# Swapping side chains on a minibinder for a bacterial PC4 domain

A leucine on the target's C-terminal helix sits at the heart of this binding site, where two helices of the binder close around it. Acidic residues line the same target helix, and a strand runs nearby. The target is a transcriptional coactivator p15 (PC4) C-terminal domain-containing protein from the Terrabacteria group, and its partner is a 78-residue minibinder.

Target sequence: MAIRNNTEVRYEIKKHYGTISTNDQASYKKELNLVSWNGGQEKFDIRDWNSDHSRMTKGITLTREEAQELLNLLDAALNDEE

Starting binder: SSDEEEAKILIPQLDAVEAMLKNGGDPQEGVDKLLATAAKVKKIKDKEARKKAAKKAKEVTLAVIEAVANSSGSSSSG

Folding the sequences together gives this model.
Amino acid sequence: MAIRNNTEVRYEIKKHYGTISTNDQASYKKELNLVSWNGGQEKFDIRDWNSDHSRMTKGITLTREEAQELLNLLDAALNDEE
Amino acid sequence: SSDEEEAKILIPQLDAVEAMLKNGGDPQEGVDKLLATAAKVKKIKDKEARKKAAKKAKEVTLAVIEAVANSSGSSSSG
């Protein structure tokens, strides 16, 4: 009997842009990557990963347009520190 | 509806997103709602109403960043 189940999450890190921060005690690094989720279009992704990328935390994934808009919001928030 | 009415709707929506994020909610849901709401804030023509809503959007933006930062750890689904 065939059972259809498509709830598993698959990912492929297409590009590693860099490490935003590190947590030495947890051995996790917050990274900016280009990630394909479930074989889909690659998107910008911000989350913590362990050193071999076998484990991850909750984070955010953003289309290119969403990433640009979030950049604009952060710029406004950080520069509005008067 | 008027720009002031839009701000009065958007601010409580942003408050709800911030509260969800601070209670350990999904950062992806938070950023999606933030971006949708922020797009509406940009269209507010009344300067005072836009400034109020933008201030709240700024607070929610920081809450998203903190939610992503606070999600670090070893918990796994399984």

All structures and binding effects here are computed rather than measured, and they may be mistaken.

In the starting model, binder L34 and A38 on helix 2 and T61 on helix 3 meet that leucine, target L73. Binder V31 and V68 rest against target I60 on the strand, while binder K42 and K58 form salt bridges with target E69 and D80, respectively. A script picks the swaps, and each trial is compared with the baseline, the best design so far. Swaps always refer to the binder.

## 1. P27→G/K58→L/A69→V

Problem: What does P27→G/K58→L/A69→V do, with one swap in helix 2 and the others in helix 3?

Solution: It is strongly disfavored by the calculation. In the baseline, binder P27 leans on target K58, binder K58 touches target A77 and pairs with D80, and binder A69 grazes target K30 and D48. The variant cannot be placed reliably. A more flexible backbone, a lost charge or added bulk could each be responsible.

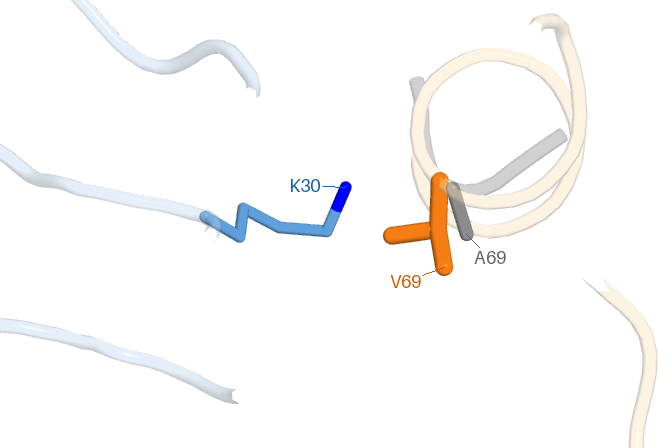
A69→V near target K30, with the variant laid onto the earlier pose, the old side chain gray, the new one orange and the target blue. The close-ups each come from a single predicted structure, whose polar contacts are dashed; some don't hold up in repeat predictions, and the text doesn't count them.

## 2. D32→L/L34→H

Problem: How does helix 2 respond to D32→L/L34→H?

Solution: The variant is predicted to bind much worse, and the baseline stays. Binder D32 sits near the like charge of target E66, while binder L34 lies against target L73. No dependable bound arrangement emerges after the swaps. A polar histidine beside that leucine may cost more than removing the repulsion gains, though neither swap is tested alone.

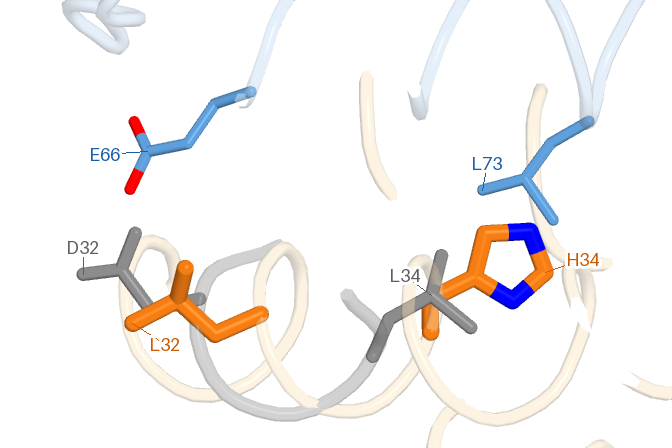
D32→L/L34→H with target E66 and L73.

## 3. D32→E/K58→R

Problem: What comes of D32→E/K58→R, which keeps both charges but lengthens the side chains?

Solution: The pair is predicted to be beneficial and becomes the baseline. Binder E32 has no persistent target contact, so the repulsion from target E66 may ease. Binder R58 lies along target A76 as well as A77, although the salt bridge to D80 is absent from this model. Binder P27 also picks up target G59. Either swap could account for the gain.

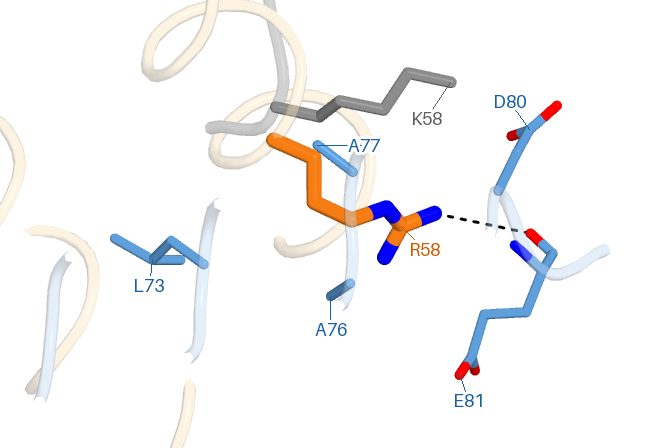
K58→R among target L73, A76, A77, D80 and E81.

## 4. D26→P/V31→A/A69→V

Problem: How does D26→P/V31→A/A69→V fare, spread across a loop and both interface helices?

Solution: It is far inferior by the score and is dropped. Binder V31 nestles against target I60 and L62, whereas binder D26 and A69 only brush target K58 and K30, respectively. The variant's placement is uncertain. Alanine might leave a hydrophobic gap, but the proline could also matter, and A69→V appears in the first trial's loss too.

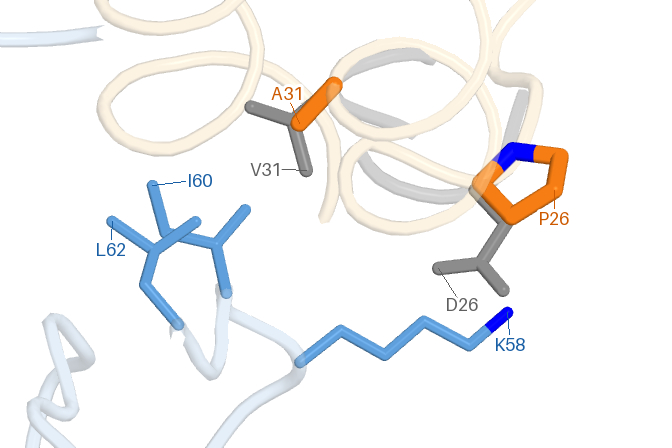
V31→A and D26→P, laid onto the earlier pose, with target K58, I60 and L62.

## 5. L62→I

Problem: Does moving a side-chain branch with L62→I matter in helix 3?

Solution: The swap is predicted to be neutral, so the baseline keeps leucine. Both side chains touch target A77, suggesting that this spot accepts either hydrophobic shape.

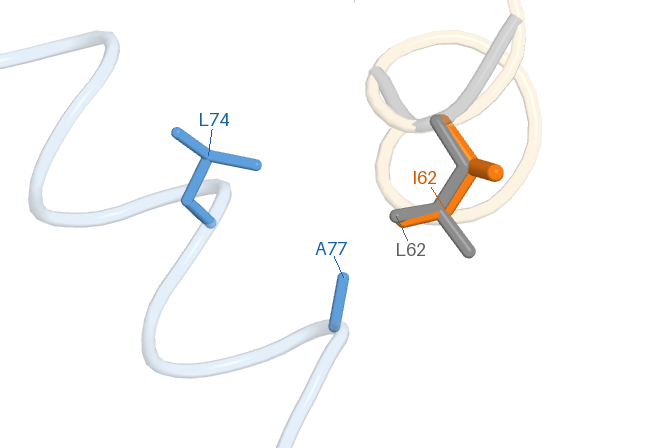
L62→I beside target L74 and A77.

## 6. L35→F/A57→S

Problem: What happens when L35→F/A57→S adds a ring to helix 2 and a hydroxyl to helix 3?

Solution: The combination is predicted to be harmful and is set aside. Binder L35 rests on target E66 and E69, and phenylalanine also reaches target L62, L70 and L73. Binder position 57 skims target L73 either way. The wider contact does not explain the loss. The ring may crowd the interface, or serine may weaken the helix.

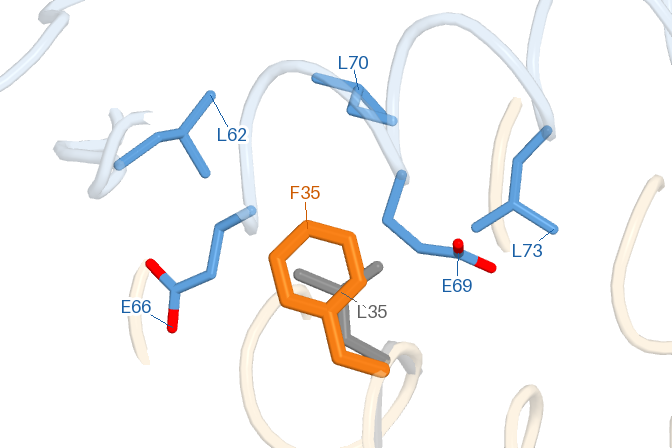
L35→F among target L62, E66, E69, L70 and L73.

## 7. Q28→S/T61→L

Problem: What follows from Q28→S/T61→L, a smaller side chain on helix 2 and a larger one on helix 3?

Solution: Predicted binding is much worse, leaving the baseline unchanged. Binder Q28 hydrogen-bonds to the backbone of target T61, and the binder's own T61 fits against target L73 and L74. The variant finds no convincing position. Serine may be too short for the bond, or leucine too large for the space.

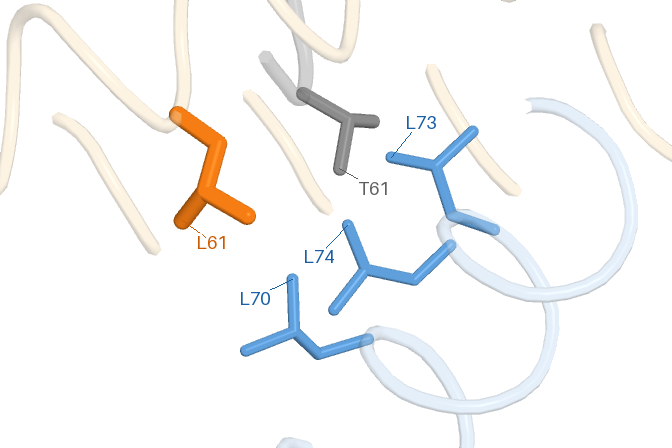
T61→L facing target L70, L73 and L74.

## 8. A38→V/L62→M

Problem: How does A38→V/L62→M suit the target helix?

Solution: The calculation disfavors it, and neither swap is kept. Binder V38 adds target E69 to alanine's contact with target L73, and binder M62 touches target A77 as leucine does. Elsewhere, binder V68 loses its backbone hydrogen bond to target K30, hinting that the swaps shift how the binder sits.

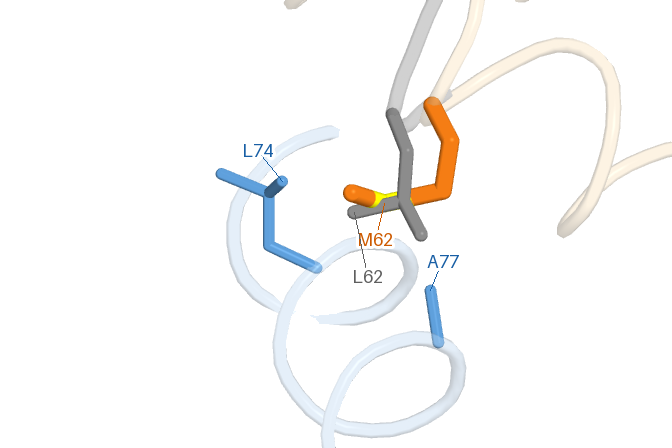
L62→M next to target L74 and A77.

## 9. I65→V/S71→Q/S75→Q

Problem: What is the effect of I65→V/S71→Q/S75→Q, in helix 3 and the loop beyond it?

Solution: This design is superior by the score, and all three swaps carry forward. Binder position 65 only grazes target L74, before and after. Binder Q71 stays against target K58 but lacks serine's hydrogen bond to its backbone, and binder position 75 gives up a faint contact with target Q25. These contacts do not explain the gain.

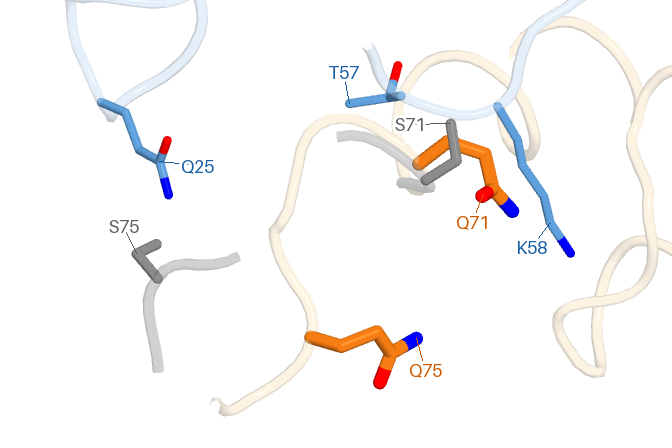
S71→Q/S75→Q with target Q25, T57 and K58.

## 10. R58→S

Problem: What does R58→S do on its own in helix 3?

Solution: It is predicted to be strongly deleterious, so arginine stays. In the current baseline, binder R58 covers target A76 and A77 and does form a salt bridge with D80. Serine retains only the A77 contact. Reach and positive charge probably both help at this acidic end of the target helix.

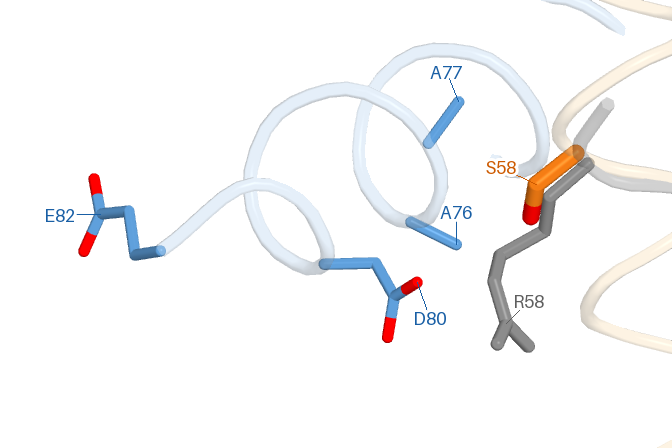
R58→S with target A76, A77, D80 and E82.

## 11. V68→L

Problem: How does the extra carbon of V68→L play out in helix 3?

Solution: The variant is predicted to bind better and becomes the baseline. Binder L68 preserves the backbone hydrogen bond to target K30 and the contact with target I60, and extends over target G59. Glycine has no side chain, so the longer leucine plausibly fills space above the strand that valine leaves open.

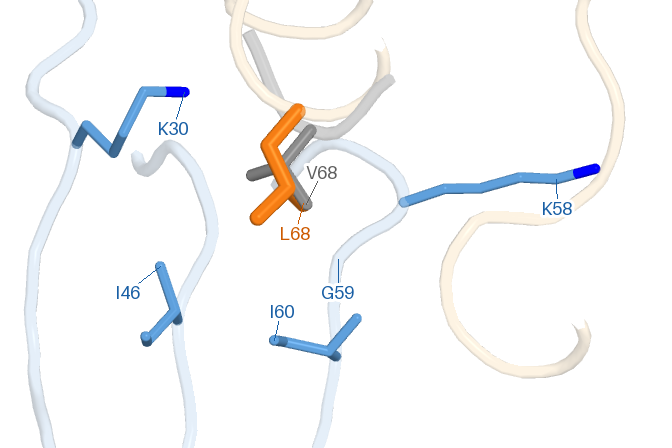
V68→L among target K30, I46, K58, G59 and I60.

## 12. D26→E/L68→R

Problem: What about D26→E/L68→R, with a longer acid in the loop and a new charge in helix 3?

Solution: The calculation heavily disfavors the pair, and the baseline holds. Binder D26 hardly reaches target K58, while binder L68 covers target G59 and I60. The variant has no trustworthy bound model. Arginine on a nonpolar patch near lysines is the likelier cause, though the trial does not isolate it.

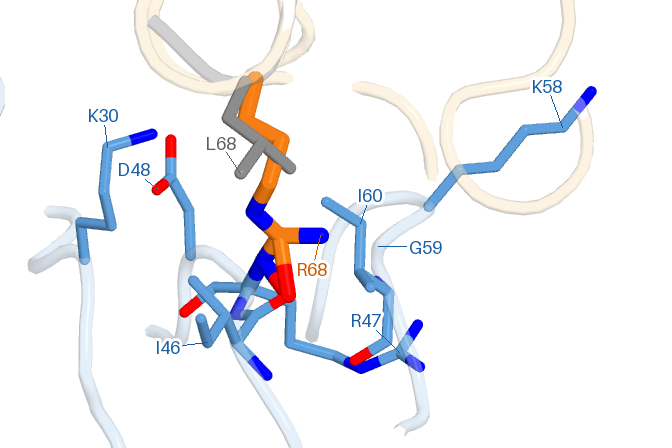
L68→R with target K30, D48, K58, G59 and I60.

## 13. Q28→Y

Problem: How does an aromatic side chain do in helix 2, with Q28→Y?

Solution: This single swap is predicted to be very harmful and is discarded. Binder Q28 bonds to the backbone of target T61, and with tyrosine the binder cannot be positioned with confidence. Tyrosine can form hydrogen bonds, but its rigid ring probably cannot reproduce the geometry of glutamine's flexible amide.

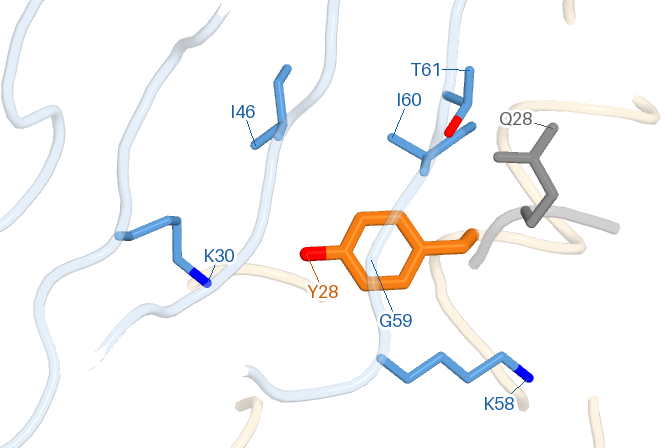
Q28→Y near target K30, I46 and K58 through T61.

## 14. Q28→S/K42→N/L68→I

Problem: Where does Q28→S/K42→N/L68→I leave the design?

Solution: It is far inferior to the baseline by the score. The swaps affect binder Q28's bond to target T61, binder K42's salt bridge with target E69, and binder L68's fit over target G59 and I60. No clear binding mode remains. Shorter reach, lost charge and altered branching are all candidates, and none of the swaps is kept.

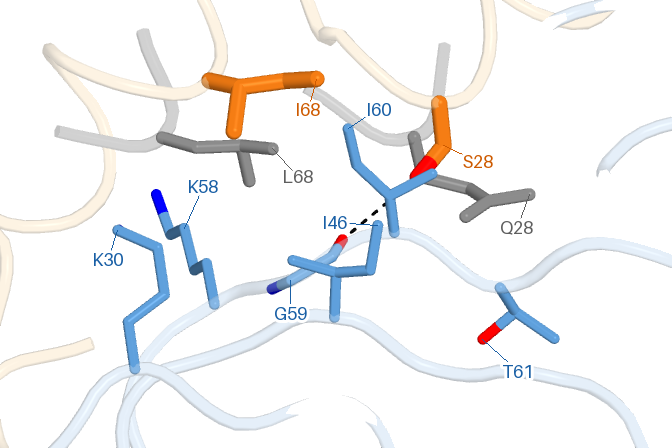
L68→I and Q28→S with target K30, G59, I60 and T61.

## 15. L68→S

Problem: What results from placing a small polar residue in helix 3 with L68→S?

Solution: Binding is predicted to be far worse, so leucine remains. Binder L68 spans target G59 and I60, whereas the serine variant yields no reliable complex. The hydrogen bond to target K30 needs only backbone from the binder, which points to lost side-chain packing as the likely cause.

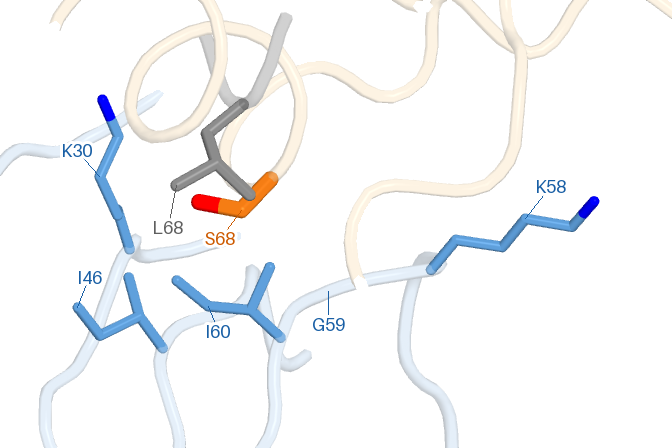
L68→S beside target K30, I46, K58, G59 and I60.

## 16. R58→K/Q71→S

Problem: What happens when R58→K/Q71→S restores two starting residues in helix 3?

Solution: The reversion is predicted to be deleterious, and the baseline stands. Binder K58 keeps arginine's contacts with target A76, A77 and D80 and adds a hydrogen bond to the backbone of target E81. Binder S71 still brushes target T57 and K58 but loses glutamine's slight touch on D48. The contacts offer no clear explanation, and the two swaps cannot be separated.

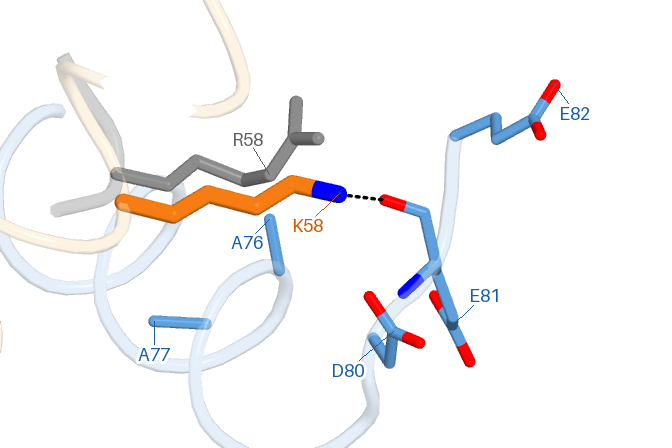
R58→K with target A76, A77, D80, E81 and E82.

## The final design

The best design comes from trial 11 and carries D32→E/K58→R/I65→V/V68→L/S71→Q/S75→Q. It is predicted to bind far better than the start, and its interface is modelled with confidence.

Final binder: SSDEEEAKILIPQLDAVEAMLKNGGDPQEGVEKLLATAAKVKKIKDKEARKKAAKKAREVTLAVVEALANQSGSQSSG

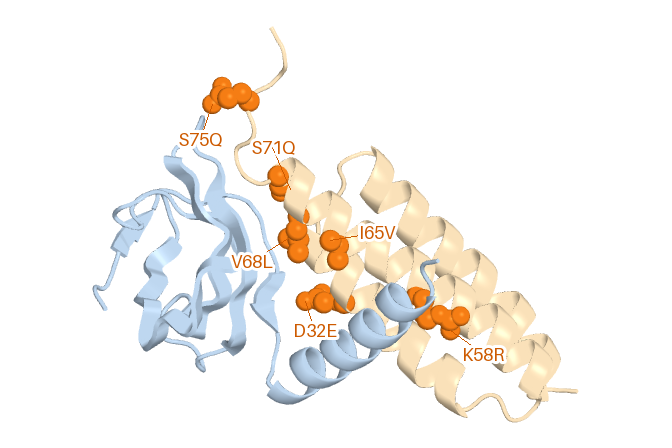
The whole final complex, with the target pale blue, the binder pale orange and side chains that differ from the start as orange spheres.

## What this target wants

Along the target strand, the predictions favor leucine at binder position 68, covering target G59 and I60, and glutamine at binder position 28, reaching the backbone of target T61. At the end of the target helix, they favor a long, positive side chain at binder position 58 near target D80, with arginine in the best design. Single swaps support each of these positions.

Between them, the favored model keeps a largely nonpolar core, with binder V31, L34, L35, A38 and T61 against target I60, L62, L70, L73 and L74. Binder K42 pairs with target E69, and binder S72 hydrogen-bonds to target D48. None of these is tested alone. Binder position 62 accepts leucine or isoleucine.

The predictions argue most directly against serine at binder position 58 or 68 and tyrosine at 28. Combined swaps also suggest caution about charge at 68, polarity at 34, a smaller residue at 31 and extra bulk at 35, 38 or 61, even when that bulk adds contacts.